Designing a minibinder against a Thermoflavifilum receiver domain

The target was a response regulator receiver domain-containing protein from Thermoflavifilum, and the sequence used may be just one domain of it.

Target sequence: MKMILVAEDDPLLLKTLGQVLKKEGYKTLLCENGKKAVEQMANGMPDLLITDLFMPEMDGIQLVTHIRQDLQSHIPILVLSASGEEARVLDAFRLGANDYVTKPFNPRELSLRVRRLLN

Starting 69-residue minibinder: SPREAAIIASAQRLFKKLVTDNPDLTDDQKAAGRRLLQVEIDKFLARGGALTTREMNFKVEQIYLLVAN

The target's site combined a helical face (Pro11, Leu12, Leu13, Lys15, Thr16, Gln19, Lys23) with the adjoining loop residue Asp10, a loop carrying Lys103, Pro104 and Phe105, and the helical Pro107. The binder met it mainly with helix 3. Every structure and binding verdict here came from computation, not experiment. Each mutant was built on and compared with the running best, initially the starting design.

1. E40F/F58L/Q62H was predicted to bind far more weakly. Binder Glu40 had touched target Leu12, Phe58 had covered the Lys103 to Phe105 loop, and Gln62 had rested on Leu12, Leu13 and Thr16, with hydrogen bonds to the last two. The mutant could not be placed reliably, so the culprit remained unknown.

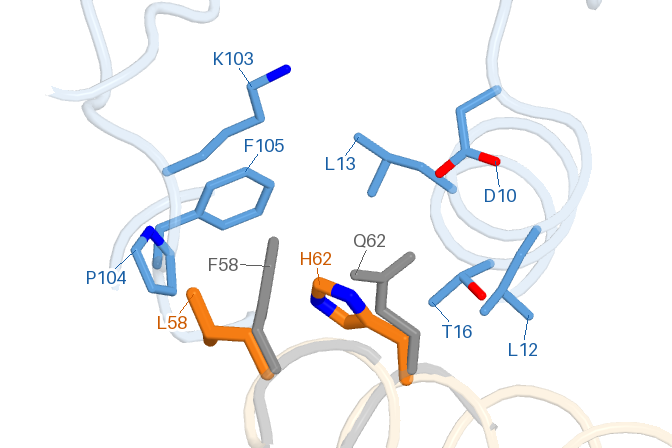
Q62H and F58L overlaid on the earlier pose near target Leu13 and Phe105, with old side chains gray, new ones orange and target residues blue. Only one of the repeated predictions is pictured each time, with dashes for its possible hydrogen bonds; the text follows the consensus of the predictions, so the two can differ.

2. A6R/F58W/V67I ranked higher and became the running best. Binder positions 6 and 67 had no steady target contact before or after. Trp58, on helix 3, kept phenylalanine's contacts with target Pro104 and Phe105 and traded Lys103 for Leu13. The larger ring plausibly bridged the hydrophobic residues of loop and helix, although it was not tested alone.

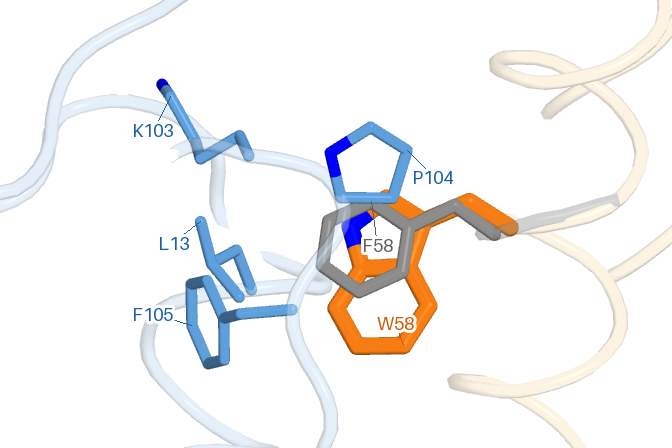
F58W with target Leu13, Lys103, Pro104 and Phe105.

3. E40Y/Q62I/L65R came out far behind in the prediction. Binder Glu40 and Gln62 had shared target Leu12, while Leu65 had lain against Thr16 and Pro107. No dependable pose emerged. Arginine may have been too polar for that spot, and beta-branched isoleucine can be awkward in a helix.

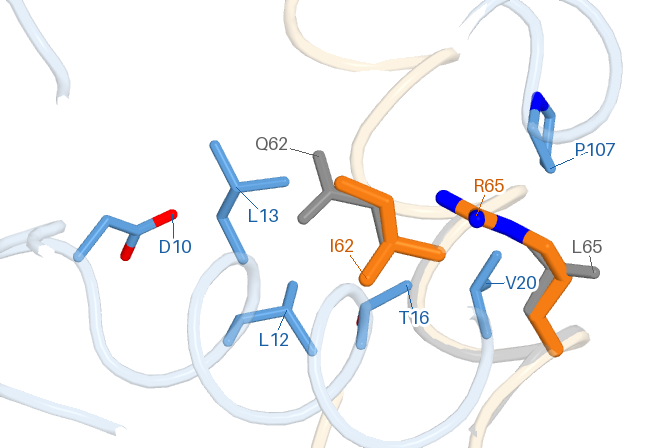
Q62I and L65R superposed on the earlier pose, with target Leu12, Thr16 and Pro107.

4. E40H/Q62L/L65F was a much poorer predicted binder. The binder's His40 lost contact with target Leu12. Leu62 kept Leu12 and Leu13 but exchanged Thr16 for Pro107, while Phe65 kept Thr16 and exchanged Pro107 for Val20. A salt bridge that binder Lys43 made to target Asp10 in the running best also vanished, suggesting that the helices had shifted.

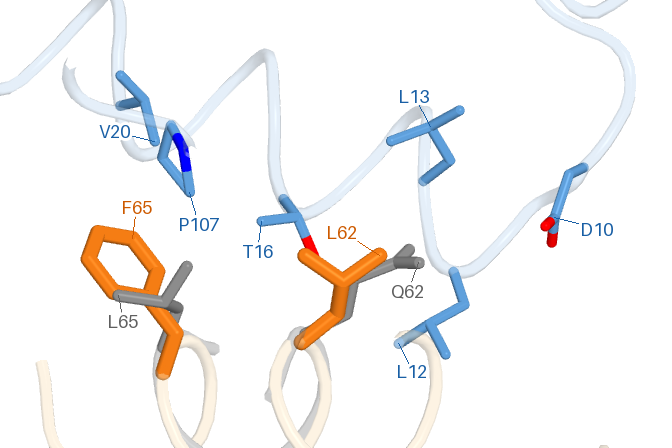
Q62L and L65F among target Leu12, Leu13, Thr16, Val20 and Pro107.

5. L65F/L66F ranked far lower. These helix 3 leucines had contacted target Thr16 and Pro107 (Leu65) and Lys15 (Leu66). The prediction gave no trustworthy complex, perhaps because two rigid rings crowded the target's helix.

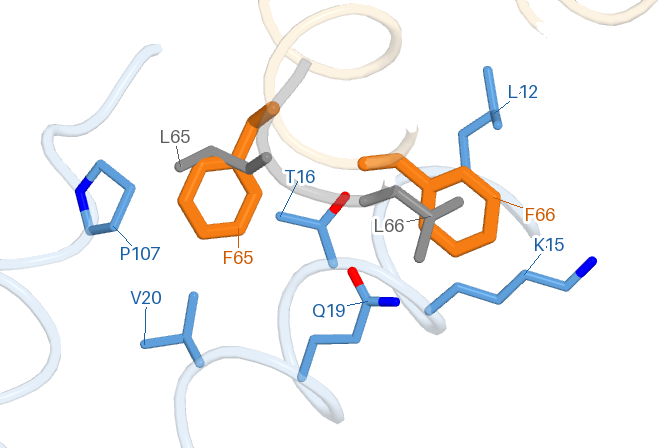
L65F and L66F near target Lys15, Thr16 and Pro107.

6. E40I/W58M was predicted to be very harmful, and its placement was uncertain. It removed binder Glu40's like charge near target Asp10, but also the ring spanning Leu13, Pro104 and Phe105. Flexible methionine probably could not replace that broad surface, though either change could have been responsible.

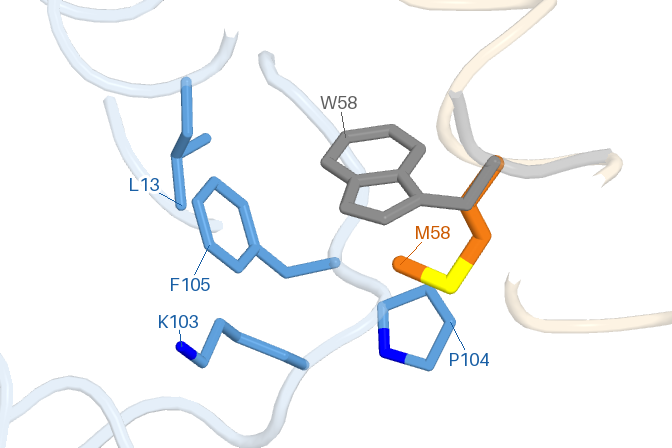
W58M overlaid on the earlier pose beside target Leu13, Pro104 and Phe105.

7. R54N/I63V/L65R fell far behind in the prediction. All three binder positions had made packing contacts: Arg54 with target Pro104, Ile63 with Leu12, and Leu65 with Thr16 and Pro107. As with the earlier Arg65 mutant, no credible pose was found, hinting that charge was unwelcome there.

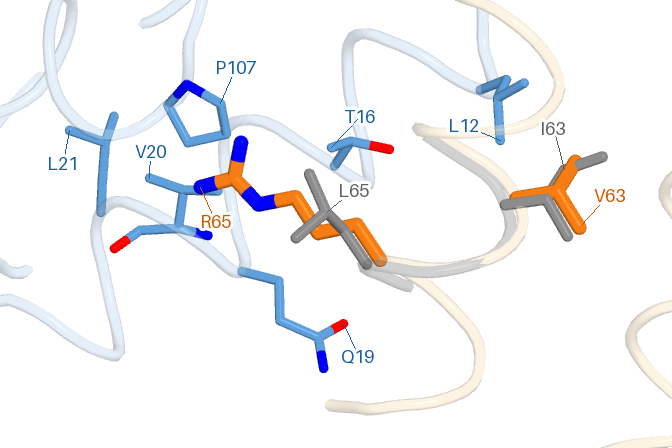
L65R and I63V set on the earlier pose, with target Leu12, Thr16 and Pro107.

8. K43E/R54Q/I63Y was expected to bind much more weakly. On the binder's helix 2, an acid replaced the lysine paired with target Asp10, which likely turned attraction into repulsion. The residues touching Pro104 and Leu12 changed too, and without a reliable structure the effects could not be separated.

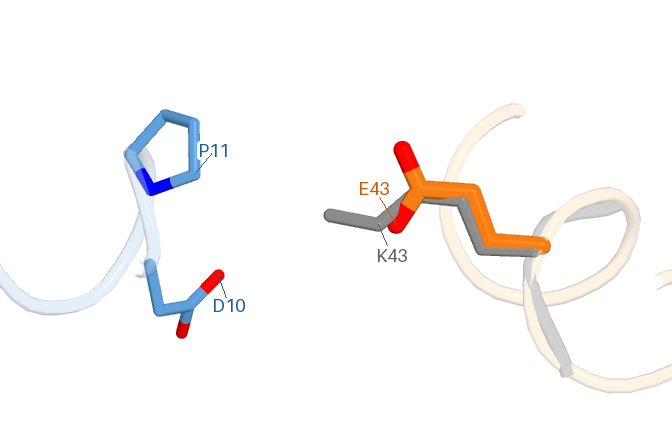
K43E superposed on the earlier pose near target Asp10 and Pro11.

9. K43F/R54Y/I63E also ranked far lower, with no convincing placement. Phenylalanine could not form binder Lys43's salt bridge, and tyrosine replaced the arginine lying along target Pro104. Glutamate put a charge where Ile63 had met Leu12, probably a poor match for that greasy side chain.

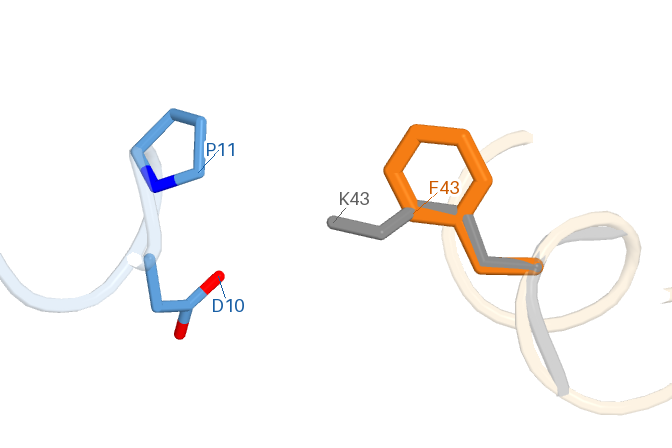
K43F overlaid on the earlier pose near target Asp10 and Pro11.

10. L66R/N69T made a far poorer predicted binder. Binder Leu66 had leaned on target Lys15, and Asn69, in the terminal loop, had hydrogen-bonded to Lys23. The new pose was unreliable, but arginine beside lysine could have been repulsive, and threonine may have lacked asparagine's reach.

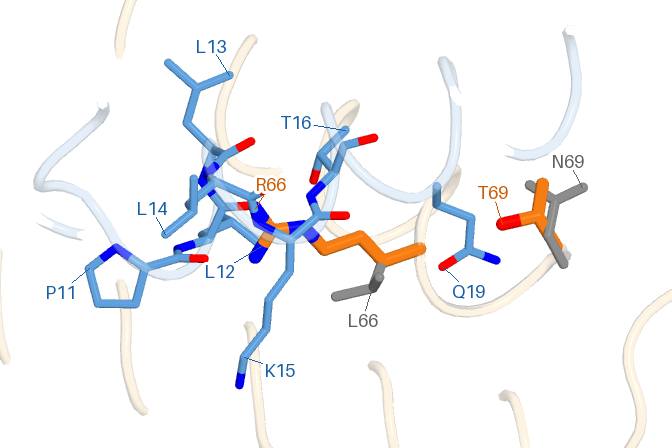
L66R and N69T set on the earlier pose, with target Lys15, Thr16 and Gln19.

11. Q62S/I63F/L66Q was predicted to do considerable harm. These binder positions had together covered target Leu12, Leu13, Lys15 and Thr16. No firm arrangement was obtained; serine may have left a gap, and glutamine offered less nonpolar surface than leucine.

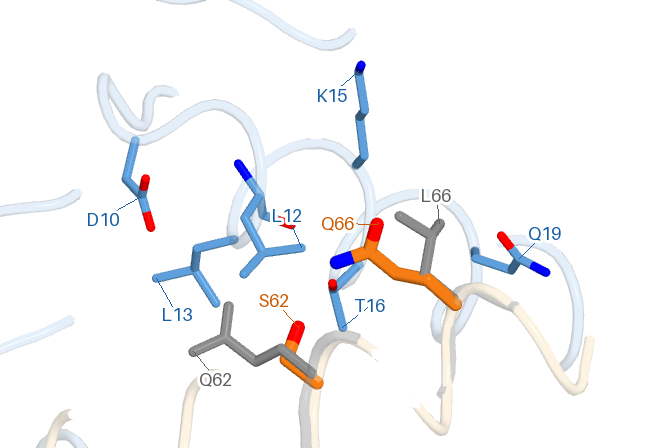
Q62S and L66Q superposed on the earlier pose along target Leu12, Leu13, Lys15 and Thr16.

12. R54I/W58H ranked much lower. Both binder residues had rested on target Pro104, with Trp58 also reaching Leu13 and Phe105. The mutant's position was unresolved. Histidine, though aromatic, is smaller and more polar than tryptophan and may have covered this patch poorly.

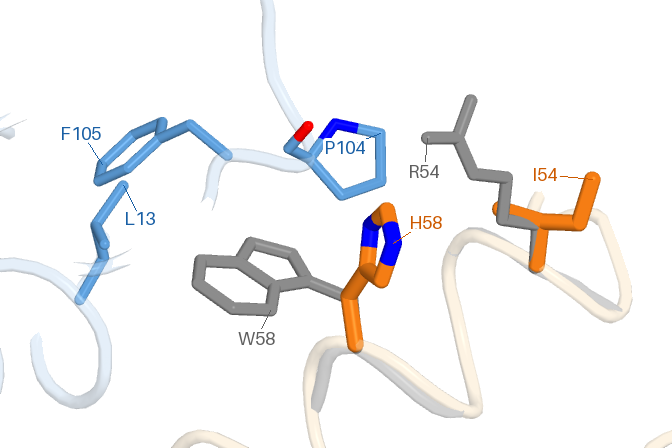
W58H and R54I overlaid on the earlier pose by target Leu13, Pro104 and Phe105.

13. I7T/M56F/I63V was predicted to be harmless, ranking about level, and was not carried forward. Binder positions 7 and 56 made no steady target contact in either form. Val63 touched target Leu12 just as isoleucine had, so a slightly smaller aliphatic side chain appeared to suffice.

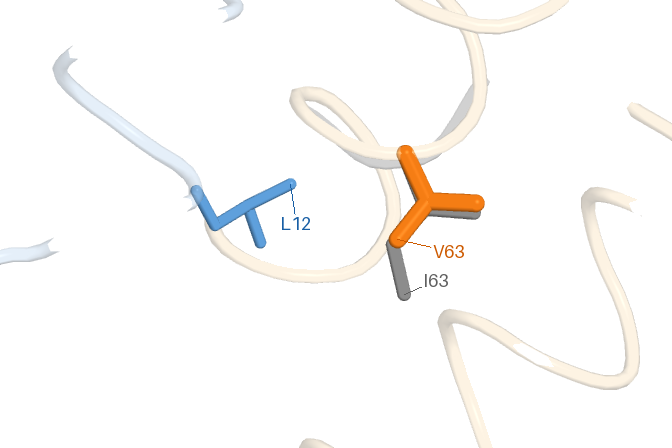
I63V next to target Leu12.

14. Q62T/I63V/L66D came out far behind in the prediction and lacked a dependable pose. Since valine had just been tolerated, suspicion fell on the other changes. Threonine shortened the binder side chain facing target Leu12, Leu13 and Thr16. Aspartate might have paired with Lys15, but it gave up leucine's packing surface and is a poor helix former.

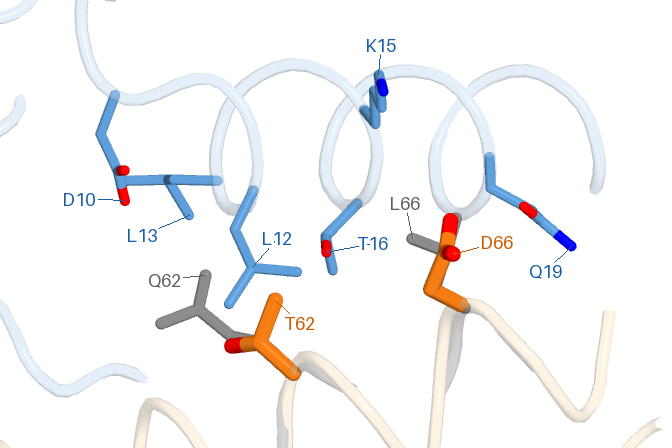
Q62T and L66D set on the earlier pose, with target Leu12, Leu13, Lys15 and Thr16.

15. E40L/L65F was predicted to bind far more weakly. The binder's Leu40 no longer touched target Leu12, and the Lys43 salt bridge to Asp10 disappeared. Phe65 retained Pro107 but left Thr16 for Gln19 and Val20. The resemblance to mutant 4 suggested that a ring at 65, the loss of Glu40, or both had disturbed the fit.

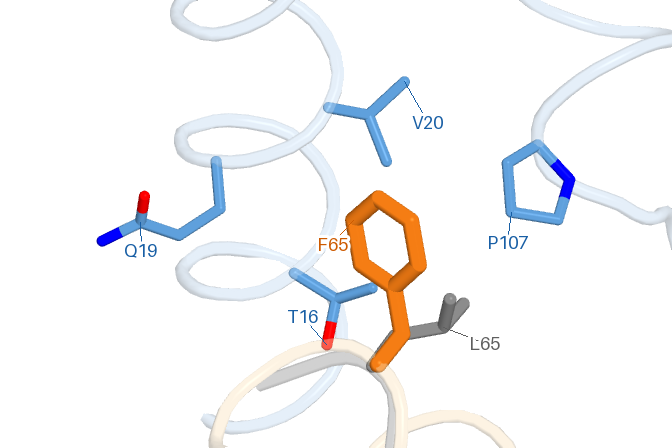
L65F with target Thr16, Gln19, Val20 and Pro107.

16. R54K/K59R/I63V ranked lower. On helix 3, Arg59 preserved lysine's salt bridge to target Asp10 and its contact with Leu12, and Val63 still met Leu12. However, Lys54 lost Pro104, and binder Glu40 and Lys43 both lost their interactions with Asp10. Keeping the charges was apparently insufficient, perhaps because side-chain shape mattered too.

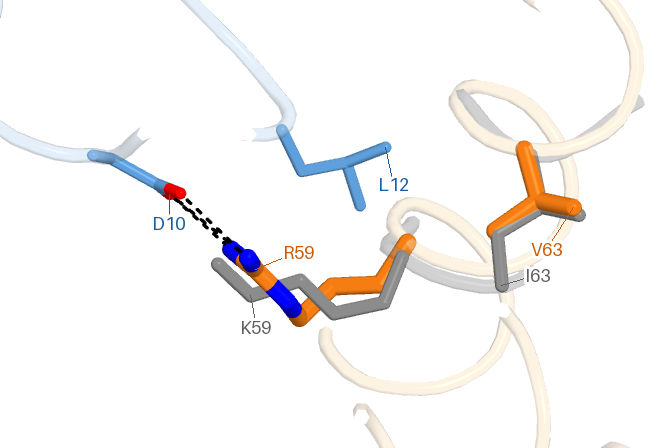
K59R and I63V beside target Asp10 and Leu12.

17. A32E/Q62L was a better predicted binder and became the running best. Position 32, on helix 2, had no steady target contact either way. Binder Leu62 packed against target Leu12, Leu13 and Thr16, as glutamine had, and its backbone hydrogen-bonded to Thr16. Leucine plausibly suited the two target leucines better than a polar amide, although A32E may have contributed. Mutant 4 had also carried Q62L, so its drop probably arose from the accompanying changes.

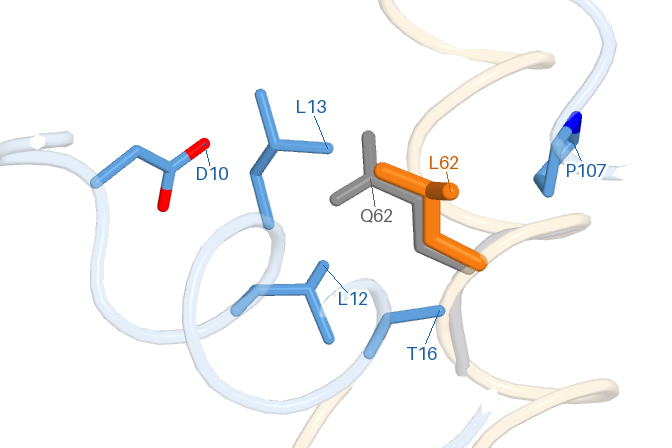
Q62L among target Asp10, Leu12, Leu13, Thr16 and Pro107.

18. E40G/L62E ranked far lower, with no reliable complex. Glycine removed the binder side chain touching target Leu12 and may have loosened helix 2. Glutamate replaced the leucine nestled against Leu12, Leu13 and Thr16, where burying a charge would likely have been costly.

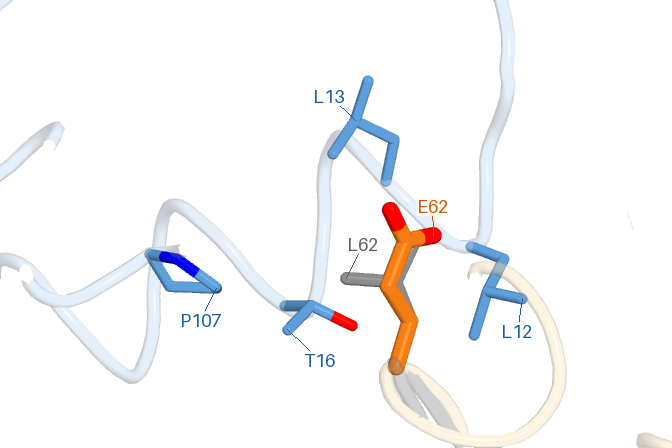
L62E overlaid on the earlier pose near target Leu12, Leu13, Thr16 and Pro107.

The overall best was mutant 17, carrying A6R/A32E/F58W/Q62L/V67I. It ranked far higher than the start and had a confidently predicted interface. In that model, binder Trp58 also touched target Lys103 and hydrogen-bonded to the Phe105 backbone, while binder Glu55 joined Arg54 on Pro104.

Final sequence: SPREARIIASAQRLFKKLVTDNPDLTDDQKAEGRRLLQVEIDKFLARGGALTTREMNWKVELIYLLIAN

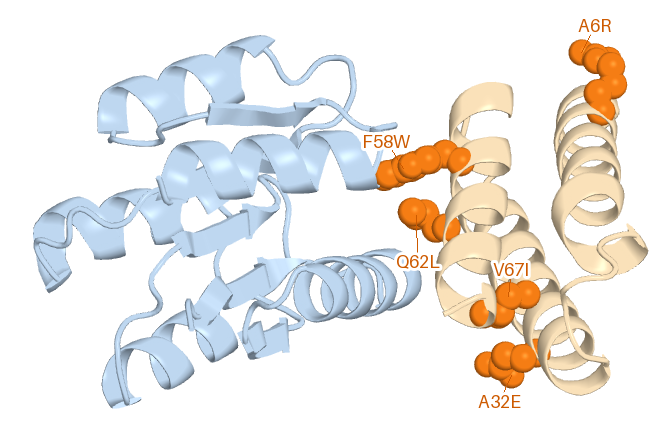
The final complex, with the target pale blue, the binder pale orange and side chains differing from the start as orange spheres.

For this target, the predictions favored a nonpolar face on binder helix 3: a large aromatic at 58 spanning target Leu13, Pro104 and Phe105, leucine at 62 over Leu12, Leu13 and Thr16, isoleucine or valine at 63, and leucines at 65 and 66. Around it, they favored binder Lys43 and Lys59 paired with target Asp10, Arg54 on Pro104, and Asn69 reaching Lys23. Binder Glu40 looked worth keeping despite neighbouring Asp10, since every mutant replacing it ranked far lower. The changes to avoid appeared to be smaller residues at 58, rings or arginine at 65, short polar residues at 62, and charges at 62, 63 or 66. Because changes always came in groups, each of these preferences remained an inference.